Editing a two-helix minibinder against an ArsR/SmtB family regulator

The target was an ArsR/SmtB family transcription factor from Thermodesulfobacteriota, or possibly one domain of it.

Target sequence: MEQIDPNKLQKNAKKAAGLLKSMSHPSRLMVLCHLMNGECPVSVLNKAVPLSQSALSQHLASLRDAGLVETRRESQIIHYRLNSEAVADILQVLYRIYCKPKNEEELT

Starting binder: SNDEIEELLDEISDEFEDVADDAEESFDKAINQAEKSGNPKLAKMLKDMQRAFLRAIKLVYSLFMKSAN

Folding the sequences together gives this model.
Amino acid sequence: MEQIDPNKLQKNAKKAAGLLKSMSHPSRLMVLCHLMNGECPVSVLNKAVPLSQSALSQHLASLRDAGLVETRRESQIIHYRLNSEAVADILQVLYRIYCKPKNEEELT
Amino acid sequence: SNDEIEELLDEISDEFEDVADDAEESFDKAINQAEKSGNPKLAKMLKDMQRAFLRAIKLVYSLFMKSAN
Repeated sequence: MEQIDPNKLQKNAKKAAGLLKSMSHPSRLMVLCHLMNGECPVSVLNKAVPLSQSALSQHLASLRDAGLVETRRESQIIHYRLNSEAVADILQVLYRIYCKPKNEEELT
Repeated sequence: SNDEIEELLDEISDEFEDVADDAEESFDKAINQAEKSGNPKLAKMLKDMQRAFLRAIKLVYSLFMKSAN
């Protein structure tokens, strides 16, 4: 009881669940993982992920509306970047789970 | 007060189960589409991503349950 504030616990758990729900689309996860490398424009993202330009634009809009990415305009180029340290932390956990090499001989 | 905390933990459990179910369904749809399109490399990658993401949900949930003790 003394170590747990029920309102804080509920608020934080709801935020975490909502964040995970917003990330729970495979195309969005691919985009978010690429943005771990830094801010980049749509054209660079489109080369890095297996999505059509229109599908990528739709997912980026959804991620922006959910507050997971934000934009910065540089002249006629719009750059996307991660907008949440929590998202970055979760992505690092995902990287350790399935991108970690199992065998050093397979590492290139 | 203890009853209120137990009810809160049940609600958190249900919410994380809903997130996991929604995520699994979203990935299942993408996996099925990749298989129907004859893209087994994409289907395999999506299955690996699904497994890892479901594990991540479980890990985050377990951290909240640990902090509640």

The starting design, 69 residues long, laid two helices against a largely helical site. Its first helix ran along the target from Pro6 to Leu29, with a salt bridge between binder Asp22 and target Lys21. From its second helix, Phe53 rested on the target's Leu20, Met23, Ser24, Leu29 and Leu94, and Phe64 on Asn12, Ala13 and Ala16. All structures and outcomes here came from computation, not experiment. Each mutant was built on the running best and compared with it.

1. In S1V/M45N/L59N, binder Ser1 had no lasting contact, Met45 lay against target Met30, and Leu59 grazed target Val93 and Ile97. The mutant was predicted to diminish binding and was dropped. Asn45 only brushed the target's Tyr98, Asn59 made no steady contact, and binder Ala56 left target Leu94. Trading two greasy side chains for short polar ones probably cost hydrophobic packing.

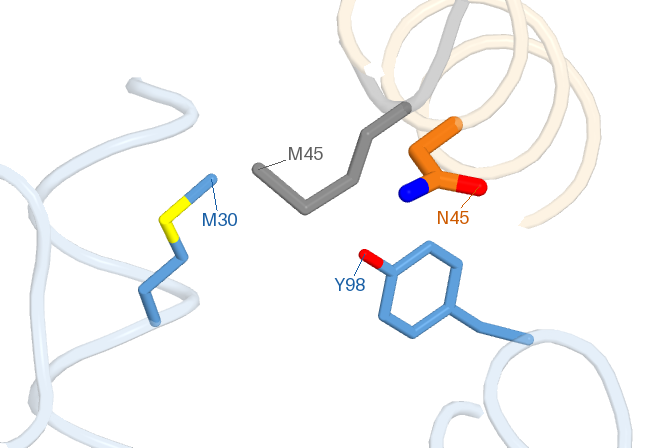
M45N near target Met30 and Tyr98, with the old side chain gray, the new one orange and target residues blue. Throughout, dashed lines are the polar contacts of just the one model drawn; some don't hold up in repeat predictions, and the text doesn't count them.

2. F27H/M45F/S67A changed residues that had touched the target's Pro26 and Leu29 (Phe27), Met30 (Met45) and, faintly, Ile4 and Leu9 (Ser67). Predicted to boost binding, it became the running best. His27 kept target Pro26, Phe45 kept target Met30, and binder Ala30 gained Pro26, although Ser26 lost a hydrogen bond and Leu46 loosened. A ring may cover methionine well, but the contacts did not clearly explain the gain.

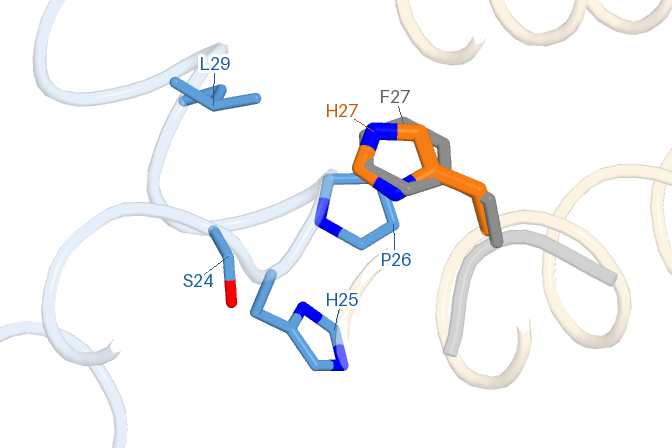
F27H with target Ser24, His25, Pro26 and Leu29.

3. Before E11S/E15D, binder Glu11 hydrogen-bonded to target Gln10 and Glu15 lay on target Ala17. Predicted binding was essentially unchanged, and the edits were not kept. Both shorter side chains only skimmed the target, suggesting that neither original contact carried much weight.

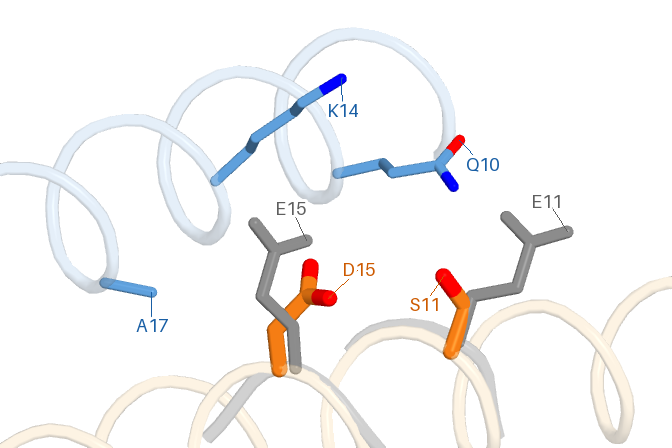
E11S and E15D with target Gln10, Lys14 and Ala17.

4. P40I/F45M/Q50K replaced Phe45, which sat on target Met30, and two residues with no steady target contact. The prediction hardly moved, so the running best stood. Met45 still reached target Met30, while Ile40 and Lys50 stayed clear of the interface. In this setting, either large hydrophobic residue seemed to serve at 45.

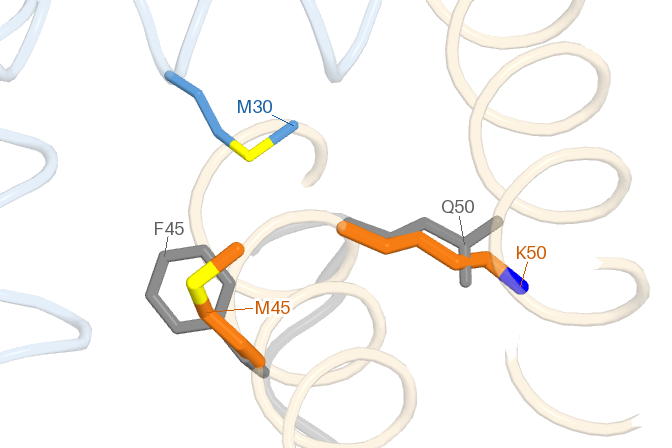
F45M and Q50K, with target Met30.

5. In E15Y/M49Q/Q50D/F64R, Glu15 had touched target Ala17, Met49 target Leu29, and Gln50 nothing consistently, while Phe64 covered the target's Leu9, Asn12, Ala13 and Ala16. This combination was predicted to diminish binding sharply and was discarded. No reliable pose emerged, so new contacts could not be read. Putting arginine and glutamine onto mostly nonpolar patches was a plausible cause.

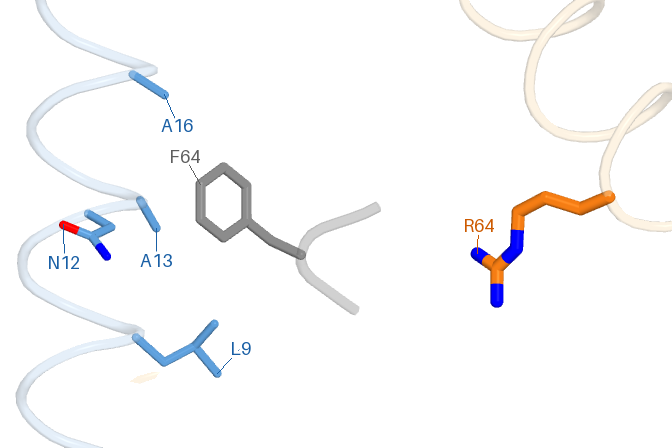
F64R, laid onto the earlier design's pose, with target Leu9, Asn12, Ala13 and Ala16.

6. E11Y/F16L removed Glu11's hydrogen bond to target Gln10 and the Phe16 ring that spanned target Ala13, Ala17 and Leu20. The edits were predicted to diminish binding and were set aside. Tyr11 leaned on target Lys14, and Leu16 reached only Ala17, which binder Glu15 and Val19 both left. Alanines leave a shallow hollow on a helix, and leucine was probably too small to fill this one.

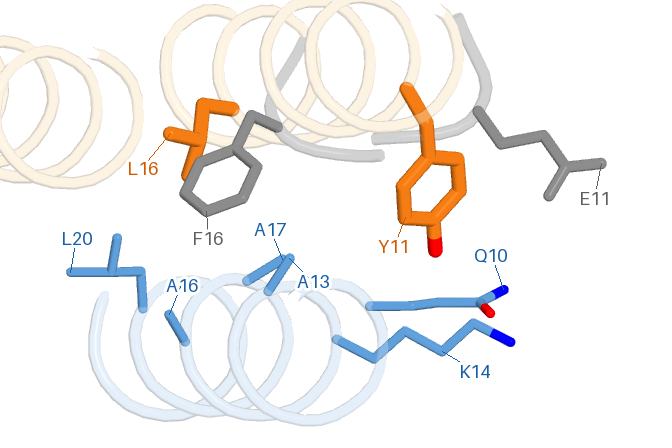
E11Y and F16L with target Gln10, Ala13, Lys14, Ala17 and Leu20.

7. The residues changed in E15I/A30F/A52R/I57M had lain, respectively, on the target's Ala17, Pro26, Tyr98 and, lightly, Leu20. A large drop in predicted binding ruled the mutant out. Ile15 and Phe30 actually added contacts, with target Lys14 and His25, and Met57 still grazed Leu20. Arg52, however, brought a positive charge close to target Lys102. Repulsion or crowding by the bulkier residues may have outweighed the added packing.

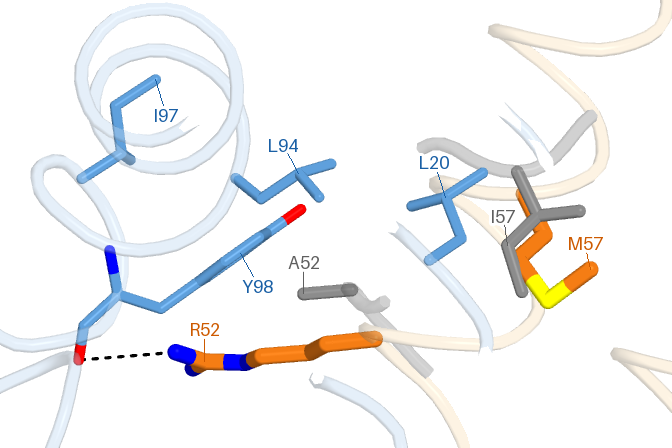
A52R and I57M with target Leu20, Leu94, Ile97 and Tyr98.

8. D22S/A56V altered Asp22, the salt-bridge partner of target Lys21, and Ala56, which by then had no steady contact. The pair was predicted to boost binding and was carried forward. Val56 reached target Leu94, Ser22 rested against Lys21, and binder Asp18 took over the salt bridge. Binder Ser26 also met target His25, while Glu15 left Ala17. Valine's extra methyl groups likely filled a hydrophobic gap while the charge pairing survived.

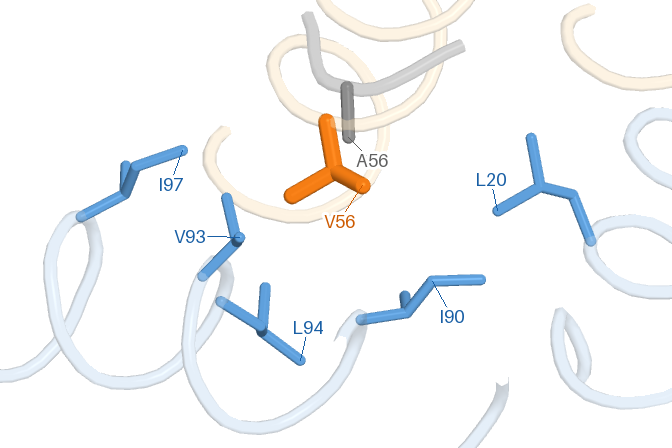
A56V with target Leu20, Ile90, Val93, Leu94 and Ile97.

9. Next came H27K/L46M/F53E/N69Y. His27 touched target Pro26 and now hydrogen-bonded to the target's Ser24 backbone, Leu46 brushed target Pro26 and Met30, and Asn69 was free. Phe53 sat among the target's Leu20, Met23, Ser24, Leu29 and Leu94. Predicted binding fell steeply, and nothing was retained. The complex had no trustworthy pose. F53E was the chief suspect, since burying a carboxylate among hydrophobic side chains is costly.

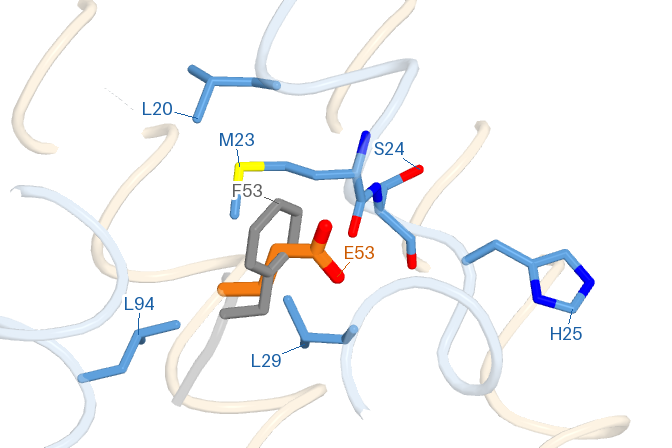
F53E with target Leu20, Met23, Ser24, Leu29 and Leu94.

10. With S22N/L46I, the outgoing Ser22 had rested on target Lys21 and Leu46 had skimmed target Pro26 and Met30. The mutant came out about level in predicted binding and was not adopted. Ile46 settled on target Met30 and binder Leu42 reached target Pro50, but Asn22 only grazed Lys21 and Ser24. Small gains and losses may have cancelled.

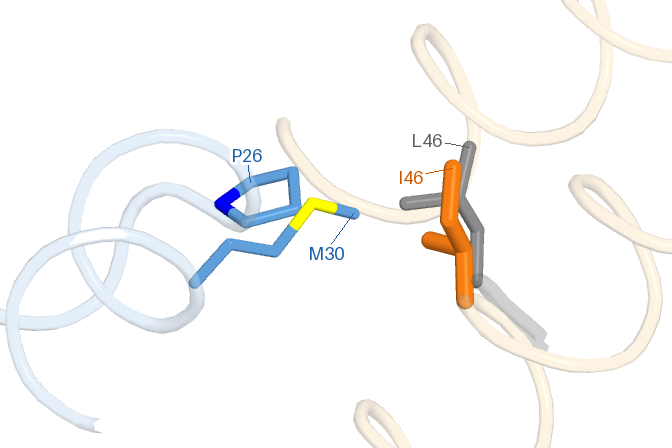
L46I with target Pro26 and Met30.

11. E11M/E15Q neutralized two glutamates, Glu11 hydrogen-bonded to target Gln10 and Glu15 now against target Lys14. It made no appreciable difference to predicted binding, leaving the running best in place. Met11 and Gln15 lay against the same partners, so neither negative charge appeared essential.

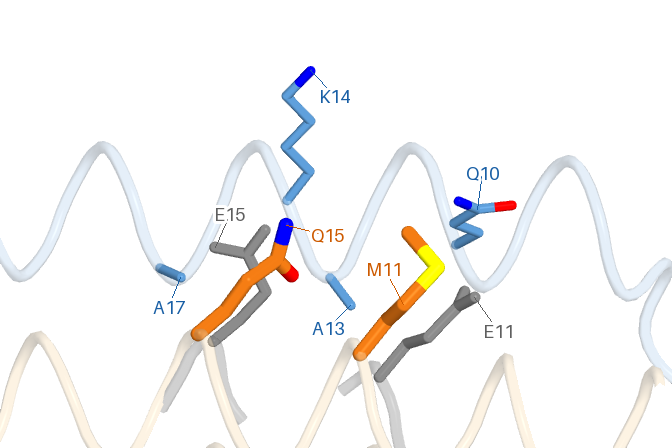
E11M and E15Q with target Gln10, Ala13, Lys14 and Ala17.

12. Ahead of H27Y/F45M, His27 held the target's Ser24 backbone and Pro26, and Phe45 touched target Met30 and Tyr98. These edits were predicted to diminish binding and went no further. Tyr27 kept only Pro26 and Met45 only Tyr98, while binder Phe16 lost target Leu20 and Phe53 lost Leu29. Because Met45 had been tolerated in mutant 4, suspicion fell on the larger tyrosine, though the background had changed since then.

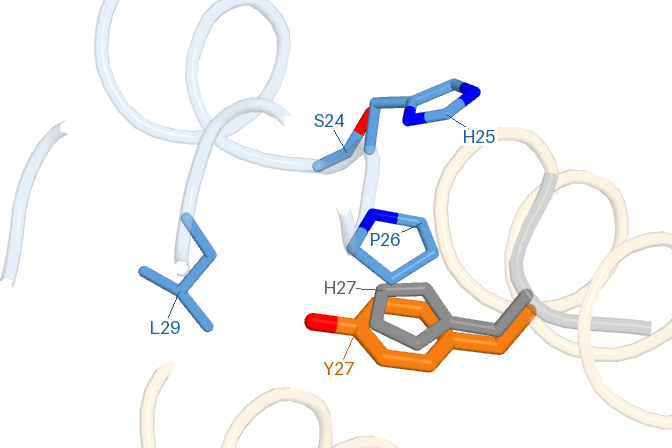
H27Y with target Ser24, His25, Pro26 and Leu29.

13. L9K/M49L swapped binder Leu9, which had no steady target contact, and Met49, which lay on target Pro26 and Leu29. The calculation predicted a boost in binding, making this the running best. Leu49 kept both partners and Lys9 stayed off the target. Elsewhere, binder Leu42 met target Pro50 and Ala67 met target Leu9. The less flexible leucine may have seated the helix better, but neither edit was tested alone.

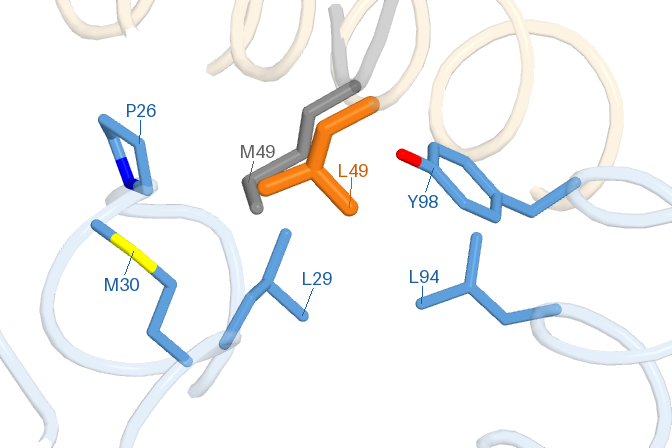
M49L with target Pro26, Leu29, Met30, Leu94 and Tyr98.

14. E15K/L49R put positive charges in place of Glu15, on target Lys14, and Leu49, on target Pro26 and Leu29. Binding was predicted to diminish, so both edits were dropped. Lys15 still lay against Lys14, Arg49 retained only Leu29, and binder His27 lost its hydrogen bond. As with glutamine in mutant 5, a polar group at 49 probably suited that greasy patch poorly.

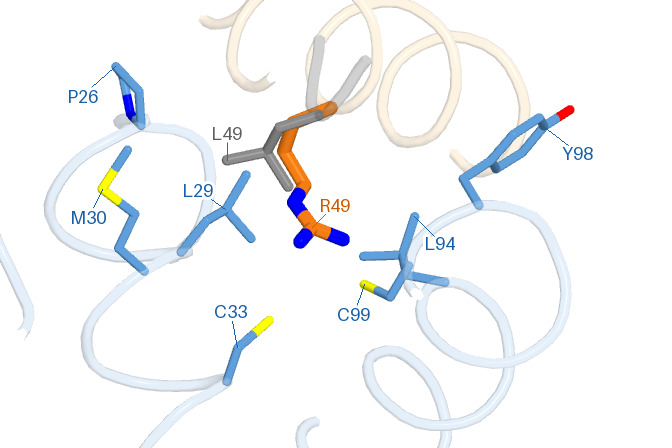
L49R with target Pro26, Leu29, Met30, Leu94 and Tyr98.

15. In V19F/A23H, Val19 had nestled among the target's Ala17, Leu20 and Lys21, and Ala23 had just reached target Ser24. The mutant was predicted to diminish binding greatly and was rejected. Phe19 shifted from Ala17 toward Ser24, which His23 only brushed. Binder Phe16 lost target Ala13 and Leu20, a loss that a new salt bridge from Glu15 to target Lys21 evidently did not offset. The added bulk likely pried the helices apart.

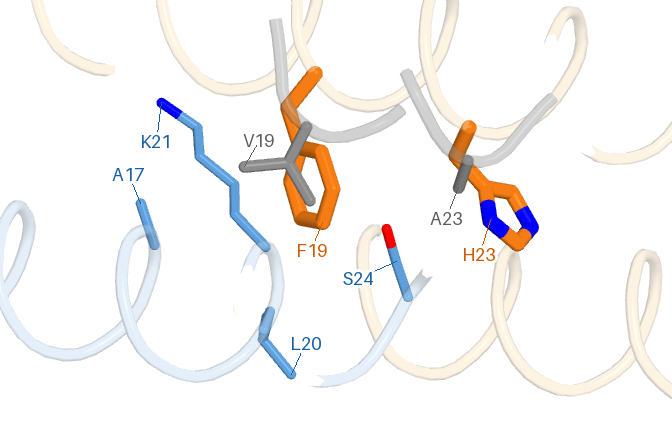
V19F and A23H with target Ala17, Leu20, Lys21 and Ser24.

16. A23I/I57N concerned two light contacts, Ala23 with target Ser24 and Ile57 with target Leu20. Predicted binding diminished, and the running best remained. Both new residues pressed more closely on those partners, yet binder Phe16 lost target Ala13 and Leu49 lost Pro26. Bulk at 23 may have shifted the binder, or Asn57 may have loosened its own core.

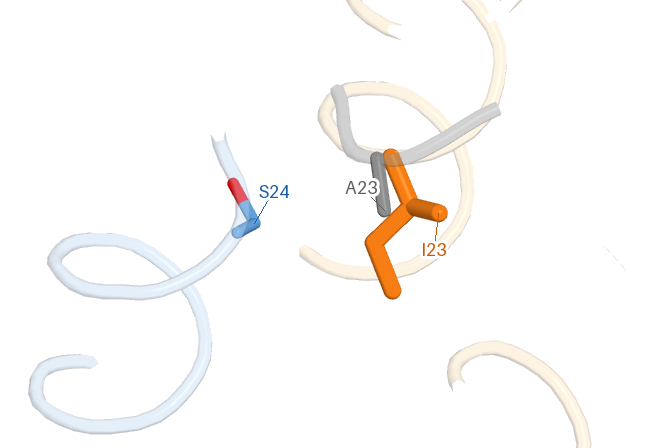
A23I beside target Ser24.

17. For E11D/E17K/A30M/L42F, Glu11 had hydrogen-bonded to target Gln10, Glu17 had no steady contact, Ala30 touched target Pro26, and Leu42 touched target Pro50. Together they were predicted to boost binding and formed the new running best. Asp11 kept the hydrogen bond and Lys17 stayed off the target. Binder Met30 and Phe42 kept the old contacts, and both added the target's Met30. This wider hydrophobic cover probably helped, even though binder Arg51 came near the like-charged target Lys102.

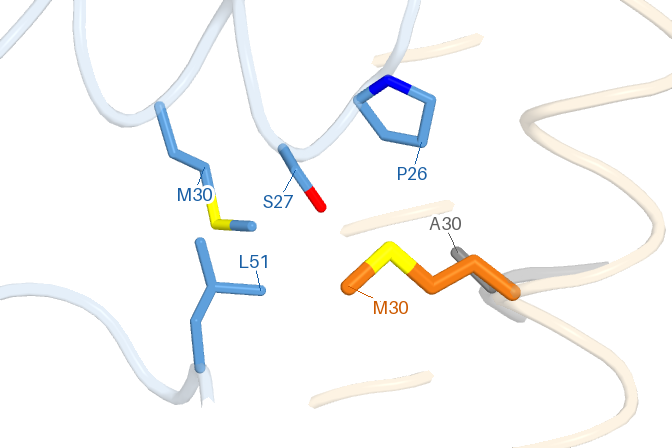
A30M with target Pro26, Ser27, Met30 and Leu51.

18. D11N/S26K/F45V/L46E changed residues that had met the target at Gln10 (Asp11), His25 (Ser26), Met30 and Tyr98 (Phe45) and, faintly, Pro26 (Leu46). The set was predicted to diminish binding and was left behind. Lys26 gained a hydrogen bond to target Ser24 and Asn11 lost the one to Gln10. Val45 scarcely reached its partners, while Glu46 lay on target Pro26 and Met30. Thinner packing and a charge on that nonpolar surface were likely liabilities.

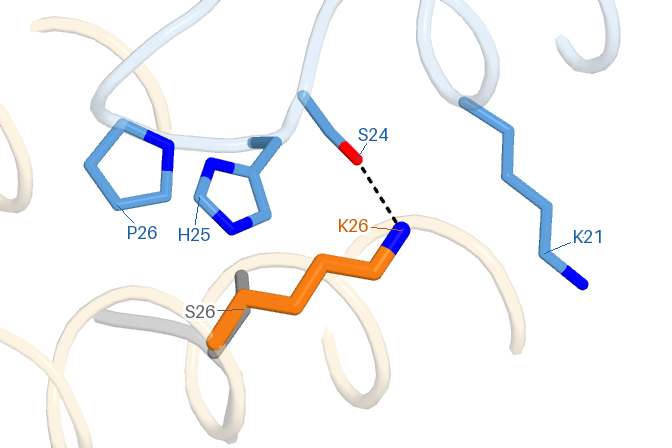
S26K with target Lys21, Ser24, His25 and Pro26.

19. In V19I/I57F/V60M/F64S, Val19 had touched the target's Ala17, Leu20 and Lys21, Val60 and (lightly) Ile57 its Leu20, and Phe64 its Leu9, Asn12, Ala13 and Ala16. The predicted loss of binding was large, and the edits were discarded. Phe57 and Met60 gained packing, but Ile19 left target Leu20 and Ser64 hardly reached the surface. Binder Asp11 and Asp18 lost their polar links. Crowding around Leu20 and removing the ring at 64 could both have contributed.

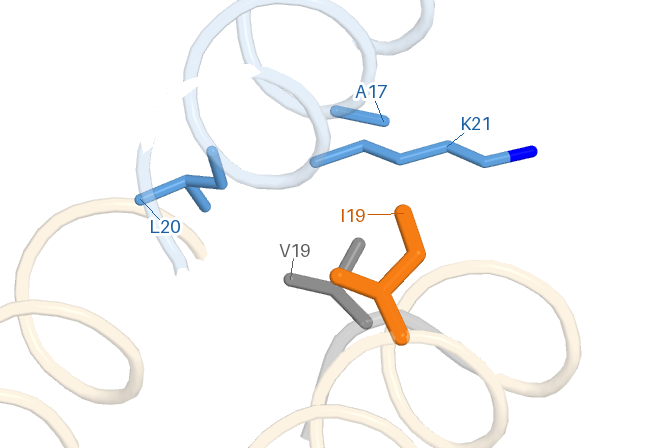
V19I with target Ala17, Leu20 and Lys21.

The overall best was mutant 17, carrying L9K/E11D/E17K/D22S/F27H/A30M/L42F/M45F/M49L/A56V/S67A. It was predicted to bind far better than the start, with a confidently modelled interface.

Final binder: SNDEIEELKDDISDEFKDVADSAEESHDKMINQAEKSGNPKFAKFLKDLQRAFLRVIKLVYSLFMKAAN

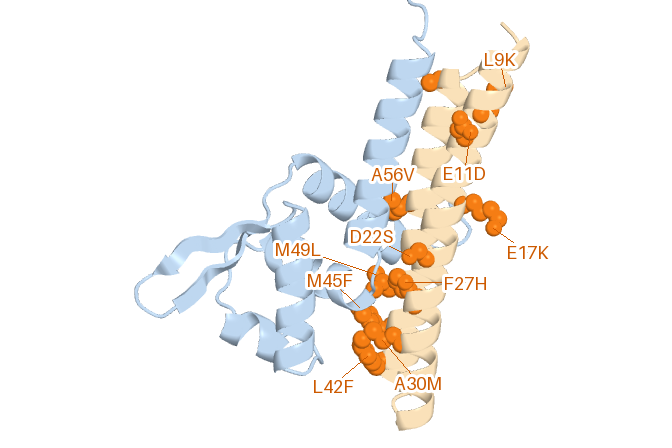
The whole final complex, with the target pale blue, the binder pale orange and side chains that differ from the start as orange spheres.

Because edits always came in groups, the lessons for single positions are inferences. The predictions favored a hydrophobic interface carried by three binder phenylalanines: Phe16 over the target's Ala13, Ala17 and Leu20, Phe53 between its Leu20, Leu29 and Leu94, and Phe64 over its Leu9, Asn12, Ala13 and Ala16. Between them, compact valines suited binder positions 19, 56 and 60, with alanine at 23.

Around the target's Pro26, Leu29 and Met30, the predictions favored generous nonpolar cover from binder Met30, Phe42, Phe45 and Leu49, with histidine at 27. Binder Asp18 supplied a partner for target Lys21, while positions 11 and 15 tolerated several replacements for glutamate.

The predictions disfavored mutants that shrank the three central rings, shortened position 45, added bulk at 19 or 23, or put polar or charged groups at 49, 53 or 64. Arginine at 52, near target Lys102, was also suspect. Added contacts went with better predicted binding mainly when the existing hydrophobic anchors stayed seated.